# Substitutions in a minibinder against the antitoxin AbiGi

The target is the abortive phage resistance protein AbiGi, an antitoxin from Flavobacteriales, possibly just one domain of it: MKEINQIIHLTESLEVVKSILRHGFFTSYTKESFHGNNILIPMISFANILFRDIGKDQVVDYGKYGIVFERDSIVEKFDLNPVFYVKNHSELETTFKNNFENSIVPQILDFIKDFQSDTGGKNFLDHIKITPLRDEIRALVDSVDNHMNDAFIDSIKKIFERYYSNSLKQVLLLKPYRVQNKNGERRVAYNEREWRKSFFELAYISELNPNGKPNPAYSRWVNTPKPHFTDRYVLDFDFNDIQCIYVDTPNEIQELQHFIADNFKNKSIEINTLEAFKKRENTERPDVGESDHYPSSQE

The starting design is a 75-residue minibinder: MSERERERRLLRRGKRFLKRQLRRLRREYGEGDEAFDVVEDQVESFDEDEDIKSFINLLMIVLNFVINYLKKVLQ

The two are predicted to dock like this:
């Protein structure tokens, strides 16, 4: 069985391709659906698919340009993880949401209410049901007169790293099996075999607050140009990591070749149209049948 | 004082606390980093007439950001 060992970053313009070649991948806020809510997640994503799998749905959502890498190399270099696809409105989707909301949050909520009230951190300890968490909360209560100093931060770090951070990382790697494209049309997201780097340390932005009310920040950031993050949120790569680049039109092949010659001394890369790469792929990986449109080597 | 007024005072104090921690972190380590613009906007957008569950969600977002930012810049 022949494995798909190419991974593709799809993008909407030649200028973005040029920017990636110059500067690497900047993280950006991407809209994802989760359990009846939309979330802006700071991430960089790739599709582990064949060129034949890039159809109208992918062009509508992601554009007509792509930078192709060898999967295993770039997965290791960027620490990419495959997306975990869940059936829409399933018991499993609900379980992930409940684990995130219910595993540690009630204990943190009770602690914060006692802390802010200054009325009885000792009474708060009677409500703690997880012994290791209770000990950390007690240490924090004892430091309440320290004006939220480094001891408070260190105690909160232990709680978040043990319980909250792990649950958050899981949720930020989930995707529904089906999503809507930019035109509102349903498509099967699972067929894109997405791999991503999520920057869980950056603040995600939820469309709805937990009480179901709109989050005003969501509407501002969903419509705002990507924020300029510092270099620590850029994924850099070597020019030689790239297998090839596809563009929309034949004229763009020469334009990108000139850009590379002008900006990268003694570097060259295979550039062609998406259709040319599809044609070569069909010769090298025969289909099971014209109507199937399945990936020939992936399950 | 009513329970609703007590809750509103708690949320107001909590919002001020989050704003103070973010400003302090940004001043010491994060000038020019627009990641702070995103998280600061979420704190500023928080309505003190919201419920406590919504504040706890905001608190988790902010503390996760602060803790991980400190972890990266101090190592």
């Amino acid at each position: 069985m022949k494995e798909i060992n190419q991974i593709i970053h799809l993008t909407e313009s030649l200028e973005v391709v040029k920017s990636i070649l110059r500067h690497g991948f900047f993280t950006s806020y991407t809209k994802e659906s989760f359990h009846g809510n939309n979330i802006l997640i700071p991430m960089i994503s790739f599709a582990n698919i064949l060129f034949r799998d890039i159809g109208k749905d992918q062009v509508v959502d992601y554009g007509k340009y792509g930078i192709v890498f060898e999967r295993d190399s770039i997965v290791e270099k960027f620490d990419l993880n495959p997306v975990f696809y869940v059936k829409n409105h399933s018991e499993l989707e609900t379980t992930f949401k409940n684990n995130f909301e219910n595993s540690i949050v009630p204990q943190i909520l009770d602690f914060i209410k006692d802390f802010q009230s200054d009325t009885g951190g000792k009474n708060f300890l009677d409500h703690i049901k997880i012994t290791p968490l209770r000990d950390e909360i007690r240490a924090l209560v004892d430091s309440v007169d320290n004006h939220m100093n480094d001891a408070f931060i260190d105690s909160i770090k232990k709680i978040f790293e043990r319980y909250y951070s792990n649950s958050l990382k899981q949720v930020l790697l989930l995707k529904p099996y089906r999503v809507q494209n930019k035109n509102g049309e349903r498509r099967v997201a699972y067929n894109e075999r997405e791999w991503r780097k999520s920057f869980f340390e950056l603040a995600y932005i939820s469309e709805l607050n937990p009480n179901g009310k709109p989050n005003p920040a969501y509407s501002r950031w969903v419509n705002t140009p990507k924020p300029h993050f510092t270099d620590r949120y850029v994924l850099d790569f070597d020019f030689n990591d790239i297998q090839c680049i596809y563009v929309d039109t034949p004229n763009e092949i020469q334009e990108l070749q000139h850009f590379i010659a002008d900006n990268f001394k003694n570097k060259s890369i295979e550039i062609n149209t998406l259709e040319a790469f599809k044609k070569r792929e069909n010769t090298e990986r025969p289909d099971v049948g014209e109507s199937d449109h399945y990936p020939s080597s992936q399950e | 004082m009513s329970e609703r007024e007590r809750e509103r005072r708690l949320l107001r104090r909590g919002k001020r606390f989050l704003k103070r921690q973010l400003r302090r972190l940004r001043r010491e380590y994060g000038e020019g980093d627009e990641a702070f613009d995103v998280v600061e906007d979420q704190v500023e957008s928080f309505d003190e007439d919201e419920d406590i569950k919504s504040f706890i969600n905001l608190l988790m977002i902010v503390l996760n950001f602060v803790i991980n930012y400190l972890k990266k810049v101090l190592q």

The site has a largely hydrophobic helical patch, including target I108, L109, F160 and Y164, which meets binder helix 3. Beside it, target residues from F200 to Y233 form loops and a short helix, offering polar and aromatic groups to binder helices 2 and 3 and their adjoining loops. All structures and binding outcomes here are computed, not measured.

## A35L+E50A+D51E

Built from the starting design, this candidate is predicted to be the weaker binder. Originally, binder A35 rests against target F229, E50 hydrogen-bonds to target N209 and N211, and D51 grazes N211. The candidate cannot be placed reliably on the target, so its contacts cannot tell us which substitution is responsible. The starting design stays.

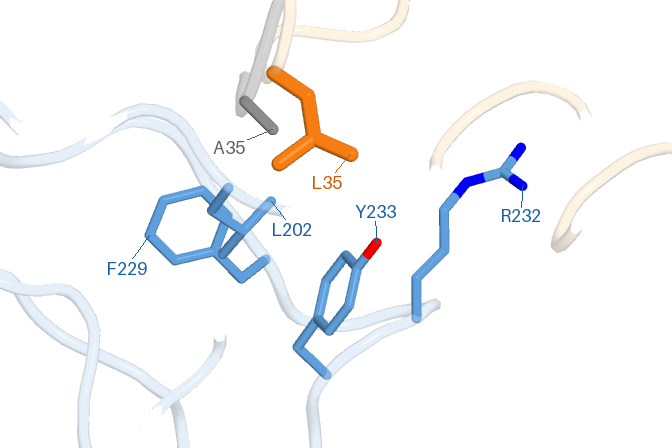
A35L near target L202, F229, R232 and Y233, with the old side chain gray, the new one orange and target residues blue. These views use one predicted model apiece and draw its polar contacts as dashes; the description keeps to bonds found in a majority of the models.

## S54T

In the model, S54T looks like an improvement. On binder helix 3, serine hydrogen-bonds to target N211. Threonine keeps that bond and also nestles against target N209 and P210. Its extra methyl group probably fills space beside this loop, outweighing the hydrogen bonds lost from binder Q42 to target N215 and binder E50 to target N209. S54T is carried forward.

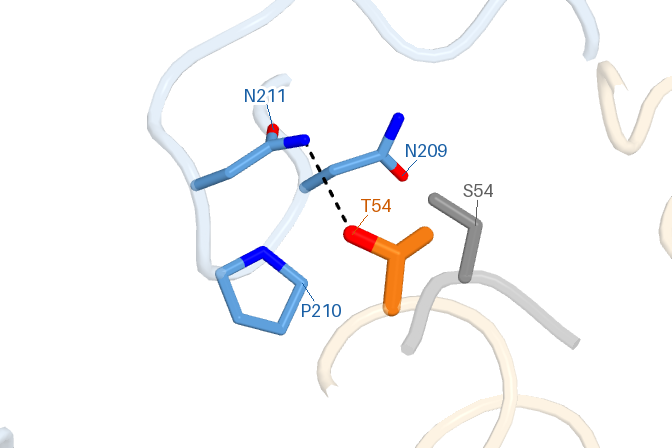
S54T beside target N209, P210 and N211.

## E34D+Q42R+T54D

Following E34D+Q42R+T54D, the target is expected to be bound far worse than by the best design so far. Binder E34 and Q42, on helix 2, had hydrogen-bonded to the backbones of target H228 and Y204, respectively, while T54 fitted against the target's N209–N211 loop. Changes in length and charge could upset any of these, but no trustworthy complex emerges to show which. The candidate is dropped.

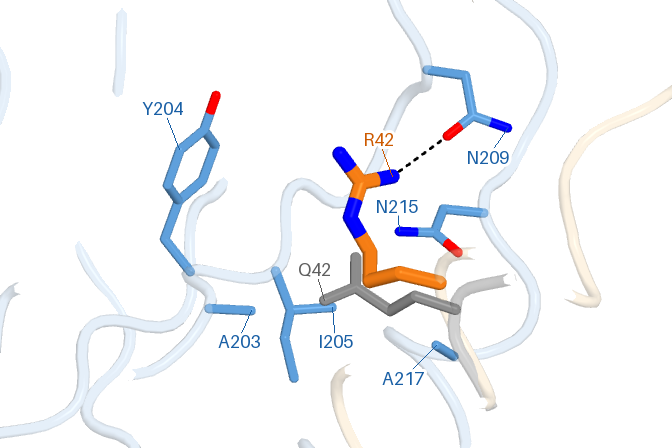
Q42R among target A203, Y204, I205, N209, N215 and A217.

## D51Y

Put simply, D51Y is predicted to make the binder stick much less tightly. Aspartate, in the loop before binder helix 3, hydrogen-bonds to target N211; tyrosine only leans on it. The binder moves, gaining a salt bridge from K71 to target E161 but losing hydrogen bonds from T54 to target N211 and N57 to target Y204. Aspartate's short carboxylate seems to help seat this loop, and D51 is retained.

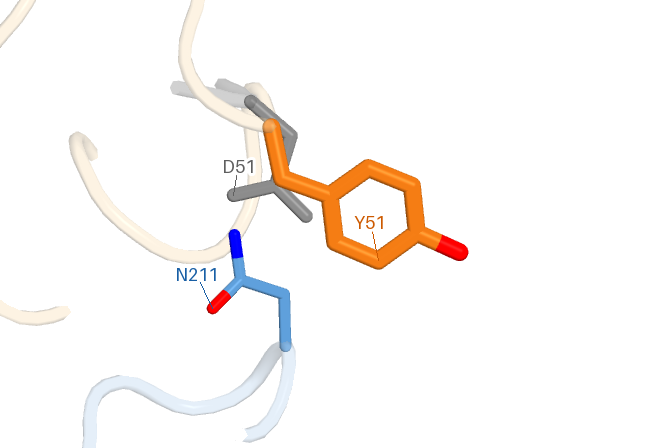
D51Y next to target N211.

## L74F

L74F has no clear effect on predicted binding. At the end of binder helix 3, neither leucine nor phenylalanine keeps hold of the target, although the binder repositions. The ring apparently finds nothing to bury itself against, and it is not kept.

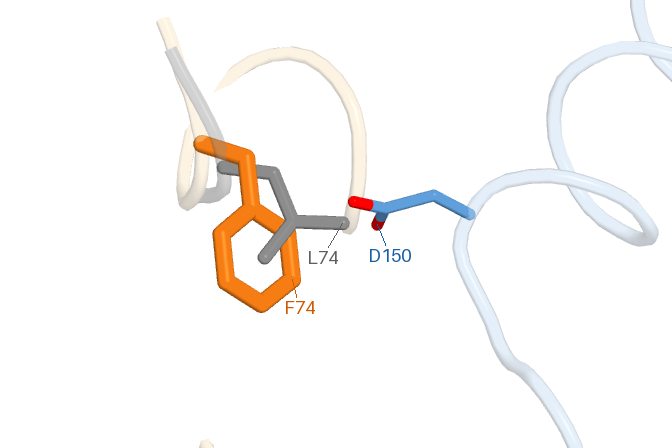
L74F near target D150, with the old binder laid onto the new pose.

## R13Q+I67V+Y69F

The computed effect of R13Q+I67V+Y69F is roughly neutral. Binder position 13, on helix 1, has no lasting target contact either way. On helix 3, shortening I67 gives up contact with target I156 and F160, while position 69 skims target R232 and Y233 with or without its hydroxyl. The binder shifts, and its K53 loses a hydrogen bond to target N102. The contacts do not explain why these losses cost so little. Nothing is adopted.

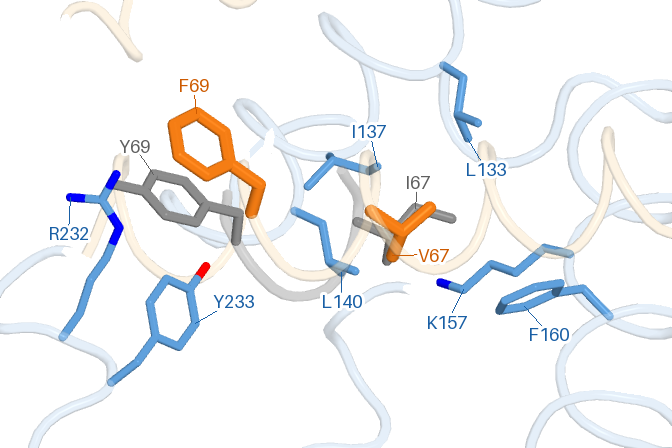
I67V and Y69F with target residues including L133, F160, R232 and Y233.

## Q21L+Y29V+D51N

Built from the best design so far, this candidate is modelled as the weaker binder. On helix 1, the new L21 and V29 only brush target L140 and R232, where their predecessors had no persistent contact. Binder N51 loses aspartate's hydrogen bond to target N211, as does T54 in the rearranged complex. This echoes D51Y and suggests the carboxylate matters, though the accompanying substitutions may contribute. All are discarded.

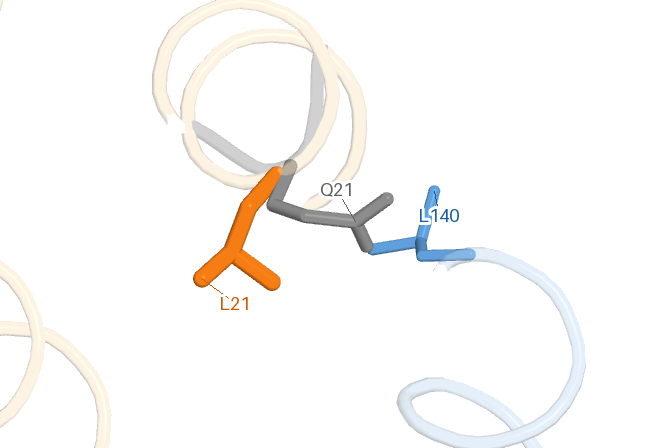
Q21L near target L140, with the old binder laid onto the new pose.

## F17M+D41Q+K53E

This candidate looks like a step backward in the prediction. Binder D41 had a salt bridge to target R220 and a hydrogen bond to W221; neutral glutamine merely lies against R220. Binder K53E trades a hydrogen bond to target N102 for contact with V105 and L109. As the binder swings, M17 newly reaches target S143, but helix 2 loses contacts with target W221 and F229. The gains along helix 1 seem a poor exchange, and the candidate is set aside.

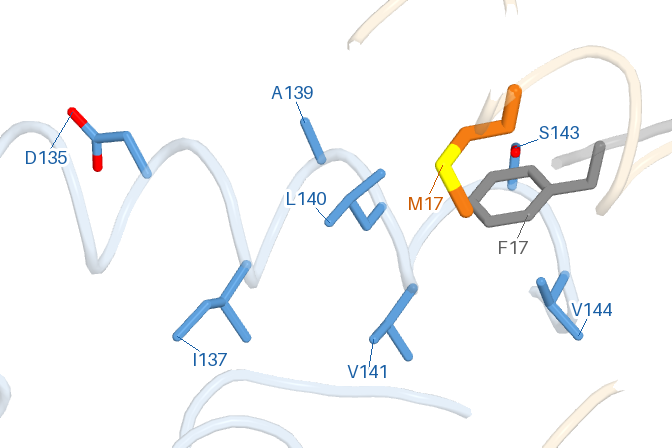
F17M near target residues including A139, L140, S143 and V144.

## Q42N+S45A+K53E

With Q42N+S45A+K53E, predicted binding is far worse than for the best design so far. Binder N42, shorter than glutamine, loses the hydrogen bond to the backbone of target Y204. A45 touches target P216 and A217 but lacks serine's hydroxyl for bonding to R220. E53 again forfeits the bond to target N102, and the binder is displaced. The combined loss of polar anchors is a plausible cause. None of these substitutions is kept.

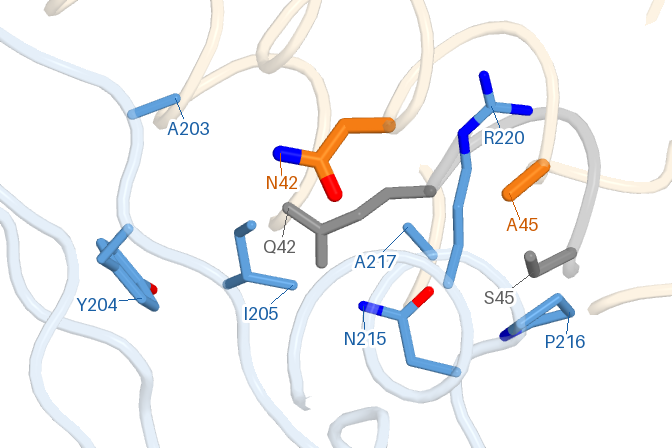
Q42N and S45A among target residues including Y204, I205, P216 and R220.

## E34P+E50F+N57H

In short, E34P+E50F+N57H is expected to make the binder stick more tightly. On helix 3, H57 exchanges asparagine's hydrogen bond to target Y204 for one to the backbone of target E101, and its ring lies against E101 and P210. Binder P34 and F50 give up glutamate's hydrogen bonds to target H228 and N211, respectively, keeping only light contact. Elsewhere, binder Q42 regains its bond to target N215, and K72 bonds to the backbone of target R232. Histidine's fit may help, but credit belongs to the set, which is carried forward.

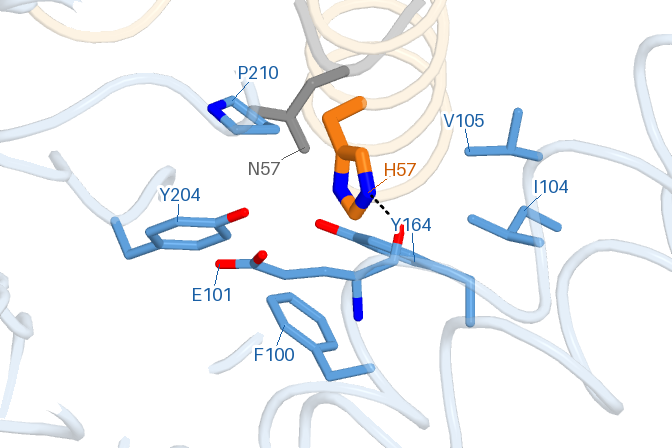
N57H among target residues including E101, V105, Y204 and P210.

## R24N+D33N+M60F

R24N+D33N+M60F sharply weakens predicted binding. Binder R24, on helix 1, and D33, in the following loop, lose salt bridges to target E136 and R232, respectively. On helix 3, F60 keeps methionine's contacts with target I104 and I108 but meets I159 and F160 instead of Y164. The binder resettles, and its I56 leaves target V105 and L109. The rigid ring may crowd this patch, though the lost charges could matter as much. The candidate is rejected.

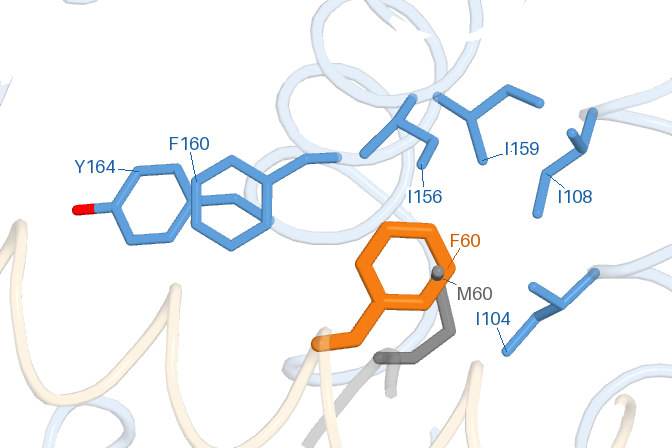
M60F among target I104, I108, I156, I159, F160 and Y164.

## R13E+V38P+I52L

The modelled effect of R13E+V38P+I52L is favorable. On binder helix 2, P38 keeps valine's contacts with target Y29 and W221 and exchanges I205 for F229; proline rings often sit well against aromatic faces. On helix 3, L52 settles against target L109, which isoleucine only grazed. Binder R13 had by now formed a salt bridge with target D126, and E13 loses it. Better nonpolar fit may outweigh that loss, although no substitution is isolated. All are carried forward.

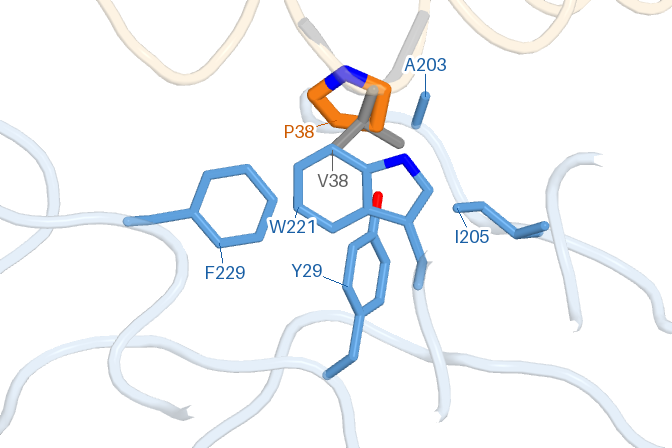
V38P among target Y29, A203, I205, W221 and F229.

## E13D+D33A+Q42D

This candidate, made from the best design so far, is computed to bind more weakly. Binder position 13 stays clear of the target, while A33 cannot form aspartate's salt bridge with target R232. Binder D42 keeps the hydrogen bond to target N215 but loses the Y204 backbone bond and the I205 contact, and the binder shifts. Like asparagine, aspartate may be too short here. The candidate is not adopted.

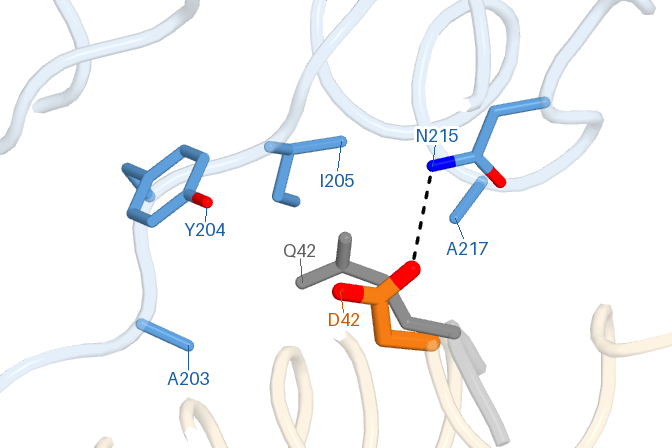
Q42D among target A203, Y204, I205, N215 and A217.

## Q21R

As predicted, Q21R looks like a wash. Neither glutamine nor arginine at this helix 1 position engages the target consistently, so the added charge seems to find no partner. The binder moves and its F17 leaves target I128, at little apparent cost. Q21 stays.

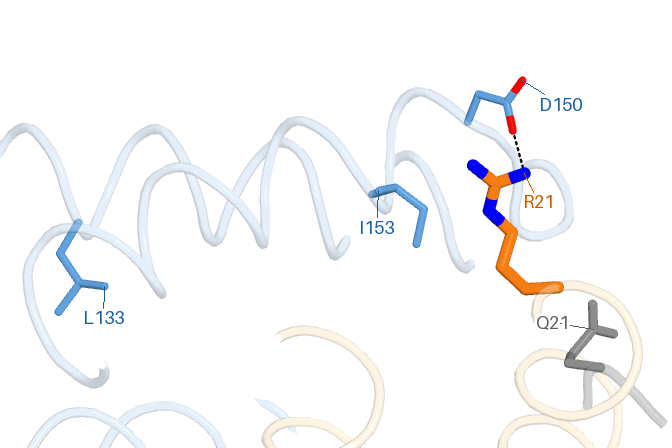
Q21R near target L133, D150 and I153.

## What this target wants from a binder

The best design overall carries R13E+E34P+V38P+E50F+I52L+S54T+N57H and is predicted to bind far better than the start, with a confidently modelled interface: MSERERERRLLREGKRFLKRQLRRLRREYGEGDPAFDPVEDQVESFDEDFDLKTFIHLLMIVLNFVINYLKKVLQ

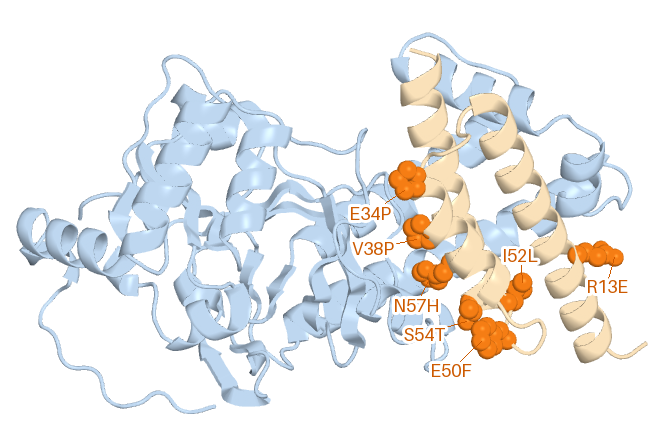
The whole final complex, with the target pale blue, the binder pale orange and side chains that differ from the start as orange spheres.

On binder helix 3, the predictions favor aliphatic side chains, L52, I56, M60 and L63, across the target patch from I104 and L109 to F160 and Y164. Threonine at binder 54, beside target N209 and P210, is the only gain traced to a single substitution. Binder H57 against target E101, and P38 against target Y29, W221 and F229, are favored as parts of combinations.

Around these, the models favor well-placed polar groups: acidic binder D33 and D41 for target R232 and R220, Q42 reaching the target's Y204 backbone, the S45 hydroxyl for target R220, D51 for target N211 and K53 for target N102.

The predictions argue most directly against tyrosine at binder 51. With less certainty, because the substitutions come in groups, they disfavor neutralizing D33, D41 or D51, replacing Q42, making position 53 or 54 acidic, and putting phenylalanine at 60. Arginine at 21 and phenylalanine at 74, both without a lasting target partner, bring no predicted benefit.